A phenylalanine on a β-strand, with aliphatic side chains around it and lysines and arginines nearby, marks this site on a radical SAM-linked protein from Fervidobacterium. The binder is a helical miniprotein of 78 residues. Every structure and every effect on binding described here is computed, and none is measured.

Target sequence, possibly a single domain of the protein: MVLLFKKKGLLRFLSAIETSNAIIRTLIRAGLKIQYSEGFHPKPKVSFLDTVATGVIDLALYVSVKLEKTVDNLDIESLKRNIKEVSVKGLELAEIFPVEINLNEIVSAYEYVLFSRKILALDQVIYKHSGKSFVPSEVMKHYEVALKKGLYMVKYTVDRQKIFNPYLIDGVFLAIRTKAFSKETELRDLLTKNGGKPS

Starting binder sequence: NRAATEEFLEVFTDAFEEVVLALMENTKESPNPDPSAGPYRKLLAVQAAFFAGQITLEEAKEQIEEVLEEFREDDANH

That phenylalanine is the target's Phe115, met by Val20, Leu23 and Met24 of the binder's first helix. The binder's following loop runs along target residues 146 to 148, and its second helix lies by target Arg117. Each candidate is built on and compared with the parent sequence, the best design so far. All substitutions are in the binder.

The first candidate combines Leu9→Lys, Met24→His, Lys28→Met and Glu29→Arg, and the predicted effect is strongly negative. No reliable complex emerges, so only the old contacts offer clues. Binder Met24 rests on target Val113, Phe115, Ile176 and Thr178, a largely nonpolar patch that probably suits histidine poorly, though the other substitutions may share the blame.

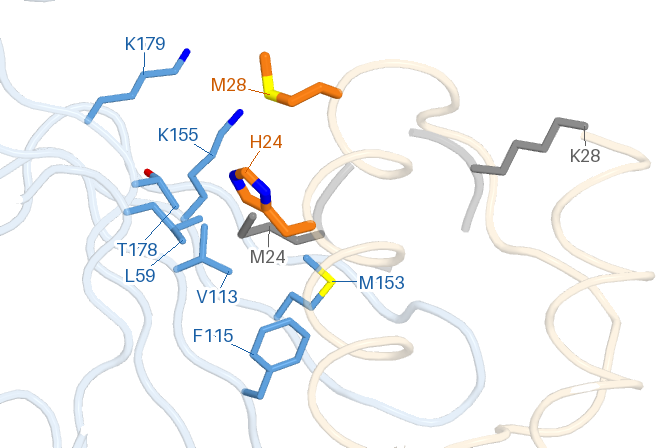
Met24→His and Lys28→Met, with old side chains in gray, new ones in orange, and target residues including Val113, Phe115 and Thr178 in blue. In every panel, a dashed line is a polar contact in that particular model; the text counts only contacts that most of the models share.

Lys28→Arg with Tyr40→Phe leaves predicted binding about the same, and the parent stays. In the binder's loop, Arg28 makes a backbone hydrogen bond to target Lys148. On the second helix, Phe40 keeps tyrosine's contacts with target Arg117, Leu151 and Phe173, suggesting that the hydroxyl contributes little.

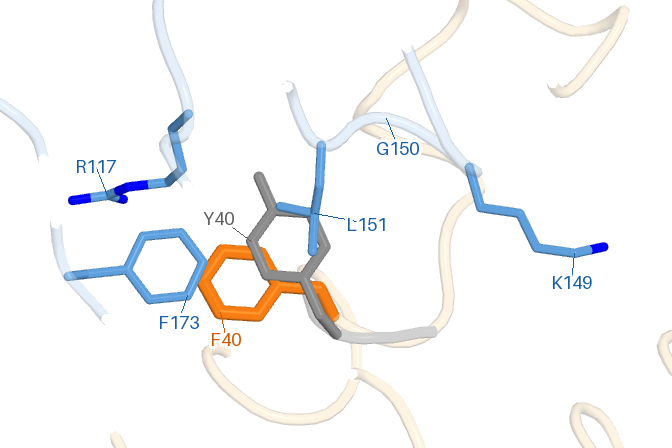
Tyr40→Phe beside target Arg117, Leu151 and Phe173.

Pairing Glu17→Val with Asn26→Asp brings a large predicted loss, and the binder cannot be placed with confidence. In the parent, Glu17 lies against target Lys8 and Ile57 and hydrogen-bonds to the backbone of target Gly9. Valine's side chain cannot make that bond, a plausible cause that remains entangled with the loop substitution.

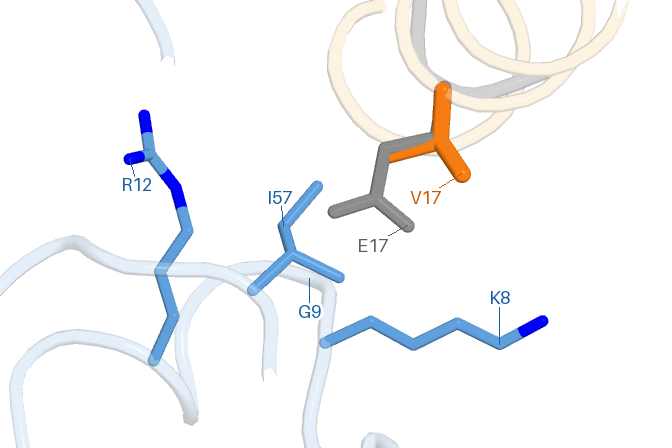
Glu17→Val, overlaid on the parent's pose, near target Lys8, Gly9, Arg12 and Ile57.

With Arg41→Lys, the modelled interface is essentially unchanged, and the substitution is not kept. This second-helix position loses its packing against target Arg117 but still holds a positive charge beside it.

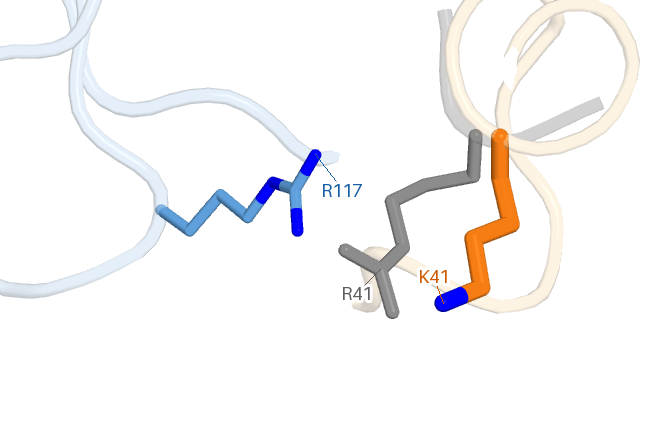
Arg41→Lys next to target Arg117.

The candidate carrying Phe16→Val is expected to be a much stronger binder and becomes the parent sequence. On the first helix, Phe16 presses against target Phe173, whereas valine only grazes target Phe173 and Leu174. Contacts appear elsewhere: binder Glu10 meets target Leu10, binder Leu44 meets target Arg117, and binder Leu23 gains a backbone hydrogen bond to target Lys148. The bulky ring may keep the rest of the binder from settling closely.

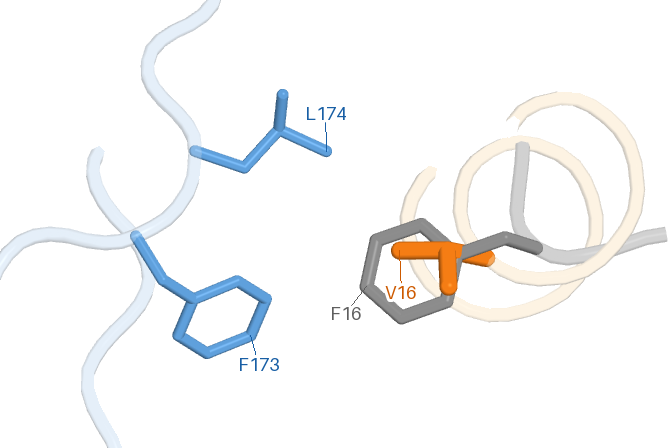
Phe16→Val facing target Phe173 and Leu174.

Under Val20→Asn, Leu23→Met, Glu29→Met and Leu44→Ile, the modelled interface deteriorates severely, leaving no trustworthy bound arrangement. The parent's Val20 sits among target Phe115, Phe173 and Leu174. Burying a polar amide there would probably be costly, although this candidate does not test it alone.

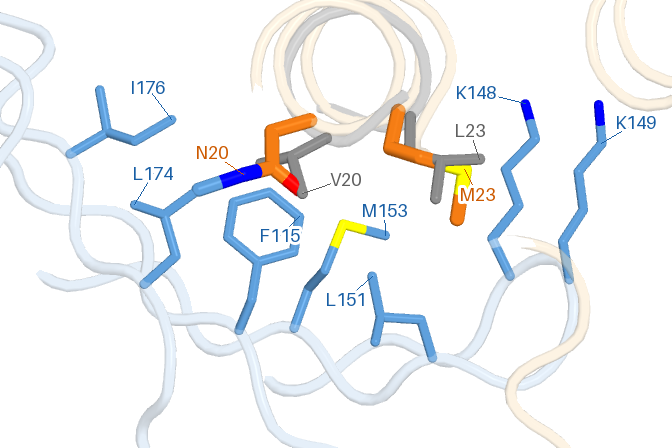
Leu23→Met and Val20→Asn with target Phe115, Lys148, Lys149 and Leu174.

Asn26→Ser has a neutral predicted effect, so the parent stands. Either loop residue hydrogen-bonds to target Lys148 through its backbone, which may explain why the exchange matters little.

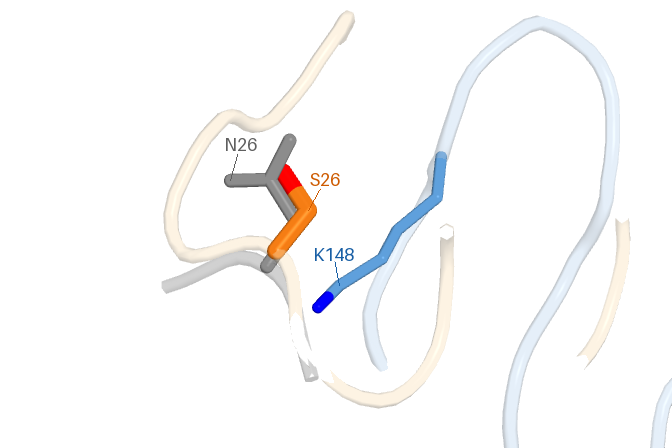
Asn26→Ser beside target Lys148.

For Glu17→Ala with Tyr40→Met, the result is a large predicted loss. Binder residue 17 gives up target Lys8, Gly9 and Ile57, along with a salt bridge to target Arg12, and touches target Leu174 instead. Binder Met40 retains only target Leu151. The whole binder shifts, forming some new contacts while its Glu10 and Thr13 lose their partners. One or both of the replaced residues probably help hold it in register.

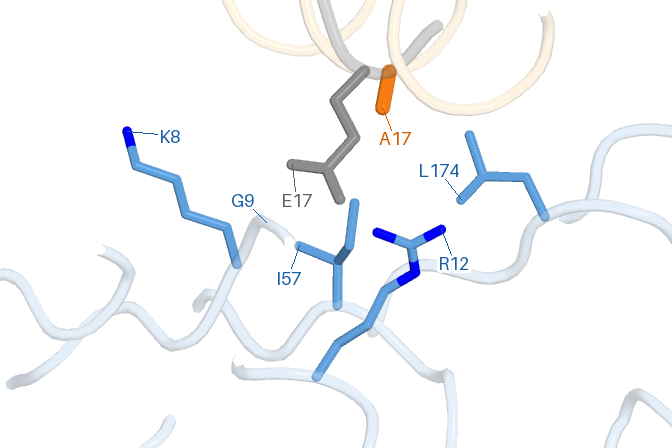
Glu17→Ala with target Lys8, Gly9, Arg12, Ile57 and Leu174.

Leu21→Phe, Asn26→Ser, Ser36→Asp and His78→Glu together yield a predicted gain, and all four enter the parent sequence. On the first helix, Leu21 hardly reaches the target, but Phe21 lies against target Lys8, Ile57, Leu59 and Ile176. The binder's terminal Glu78 forms a salt bridge with target Lys149, its Ser26 keeps the backbone bond, and its Asp36 finds no steady partner. The added packing and charge pairing plausibly outweigh contacts lost with target Leu10 and Thr178, but their shares cannot be separated.

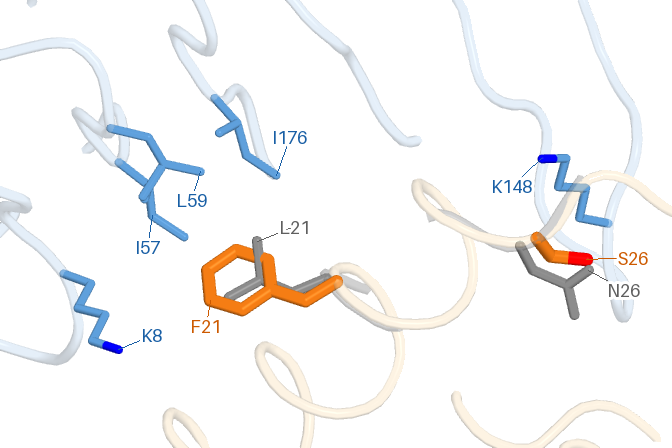
Leu21→Phe and Asn26→Ser with target Lys8, Ile57, Leu59, Lys148 and Ile176.

With Glu6→Met and Arg41→Gly, the modelled interface improves, and both are carried forward. Binder residue 6 only brushes target Leu10 in either form. Glycine removes bulk and positive charge beside target Arg117, which now receives packing and a backbone hydrogen bond from binder Pro35, while binder Glu10 regains target Leu10. Making room for the target's arginine is a reasonable explanation, though neither substitution is tested separately.

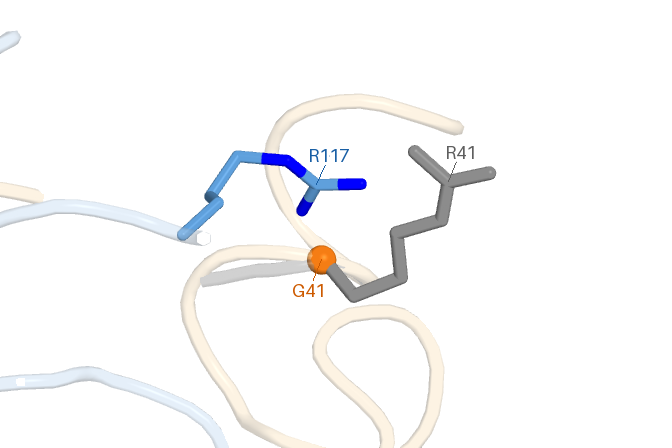
Arg41→Gly next to target Arg117.

Leu9→Trp makes no appreciable difference to predicted binding and is left out. The larger first-helix side chain rests on target Leu10, which leucine scarcely reaches, so an added contact need not bring a benefit.

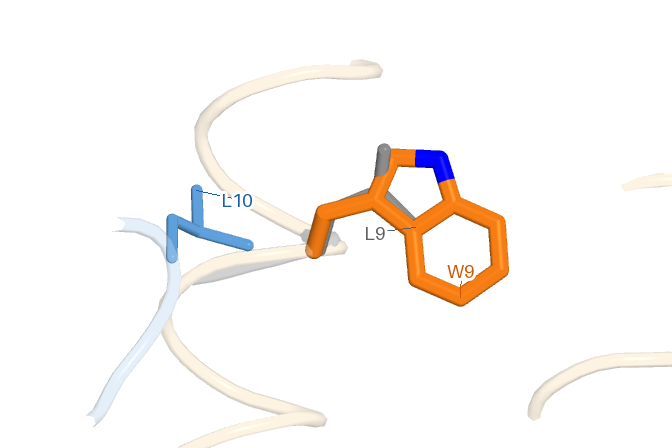
Leu9→Trp beside target Leu10.

The candidate with Val20→Tyr, Met24→Tyr, Asp34→Gln and Asp36→Tyr is expected to be a far weaker binder. Its Tyr20 adds contacts with target Leu151 and Phe173, but its Tyr24 loses target Phe115. Target Arg117 meets binder Tyr36 while losing both binder Pro35 and the salt bridge that Asp36 makes in the current parent. Oversized rings at the centre and a disturbed loop could both contribute.

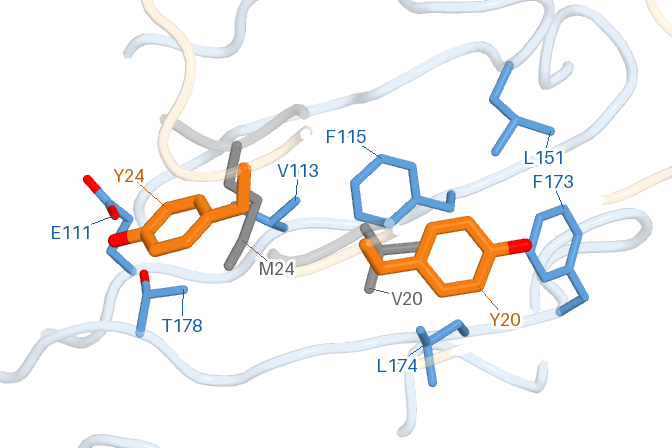
Met24→Tyr and Val20→Tyr with target Val113, Phe115, Phe173 and Leu174.

The predicted effect of Glu10→Lys, Thr13→Lys, Met24→His and Leu44→Pro is sharply negative, with no dependable model of the complex. In the parent, Glu10 and Thr13 touch target Leu10, Met24 covers target Val113 and Phe115, and Leu44 meets target Arg117. Possible causes include lysines approaching a basic surface, histidine on a nonpolar patch, and proline disrupting the second helix.

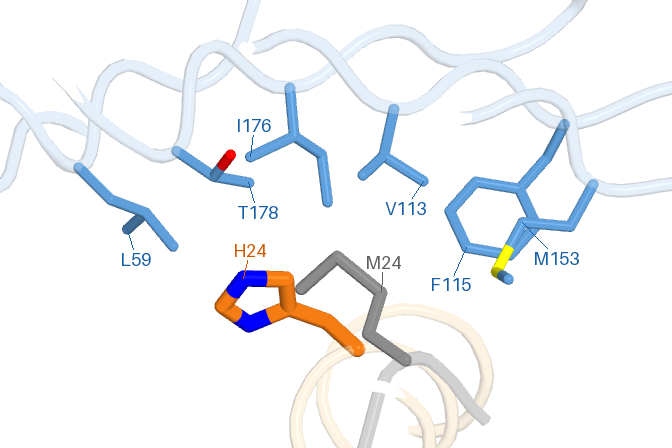
Met24→His among target Val113, Phe115, Ile176 and Thr178.

Leu23→Gln produces a predicted loss. Glutamine adds a hydrogen bond to the backbone of target Lys148 but gives up leucine's packing against target Phe115 and Lys149. As the only substitution here, it suggests that nonpolar coverage at this end of the first helix is worth more than another polar bond.

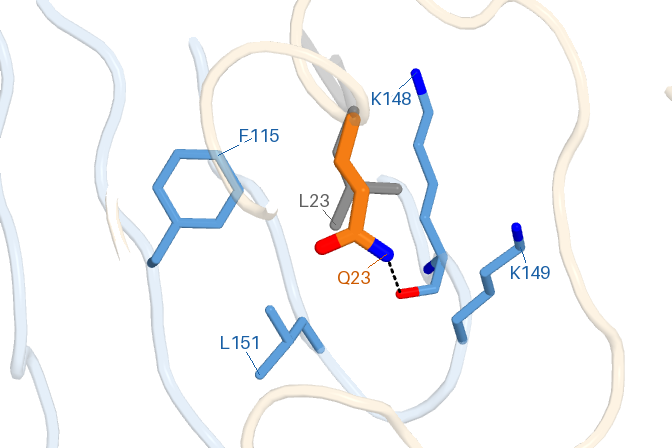
Leu23→Gln with target Phe115, Lys148, Lys149 and Leu151.

When Lys28→Gln, Ser30→Leu, Gly41→Tyr and Phe71→Ser are combined, the modelled interface deteriorates. Binder Tyr41 engages target Arg117, Gly150 and Leu151, yet binder Pro35 and Asp36 lose their hold on that arginine, perhaps through crowding. Binder Leu30 lacks serine's backbone pairing with target Leu147. On the third helix, Ser71 no longer reaches target Lys149, although binder Asp75 gains a salt bridge to it. Binder residue 28 remains peripheral, and no single cause can be assigned.

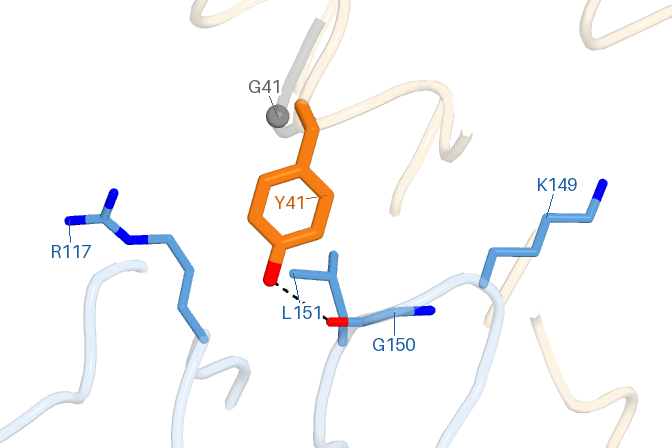
Gly41→Tyr near target Arg117, Lys149, Gly150 and Leu151.

The best design of the series carries Glu6→Met, Phe16→Val, Leu21→Phe, Asn26→Ser, Ser36→Asp, Arg41→Gly and His78→Glu. Its interface is modelled with confidence, and it is expected to be a much stronger binder than the starting design.

Its sequence: NRAATMEFLEVFTDAVEEVVFALMESTKESPNPDPDAGPYGKLLAVQAAFFAGQITLEEAKEQIEEVLEEFREDDANE

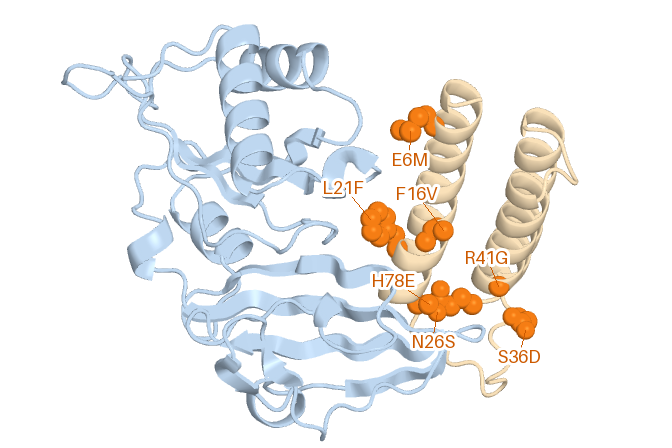
The whole final complex, with the target in pale blue, the binder in pale orange, and side chains that differ from the start as orange spheres.

Against this target, the predictions favor a first helix that covers target Phe115 with moderately sized nonpolar side chains: Val20, Leu23 and Met24. Beside them they favor compact valine over phenylalanine at binder position 16, an aromatic ring at 21, and a glutamate at 17 that reaches the backbone of target Gly9. The evidence is most direct for positions 16 and 23, since the others change only in combination.

Beyond that helix, the favored binder keeps backbone bonds from its Ser26 and Ser30 to target Lys148 and Leu147, an aromatic residue at 40, and Phe71 against target Lys149. It surrounds target Arg117 with its own Pro35, Asp36 and Leu44, leaving space with glycine at 41. The predictions argue against polar or oversized side chains over target Phe115, removal of the binder's Glu17, and bulk at binder position 41, even when the replacement makes new contacts of its own.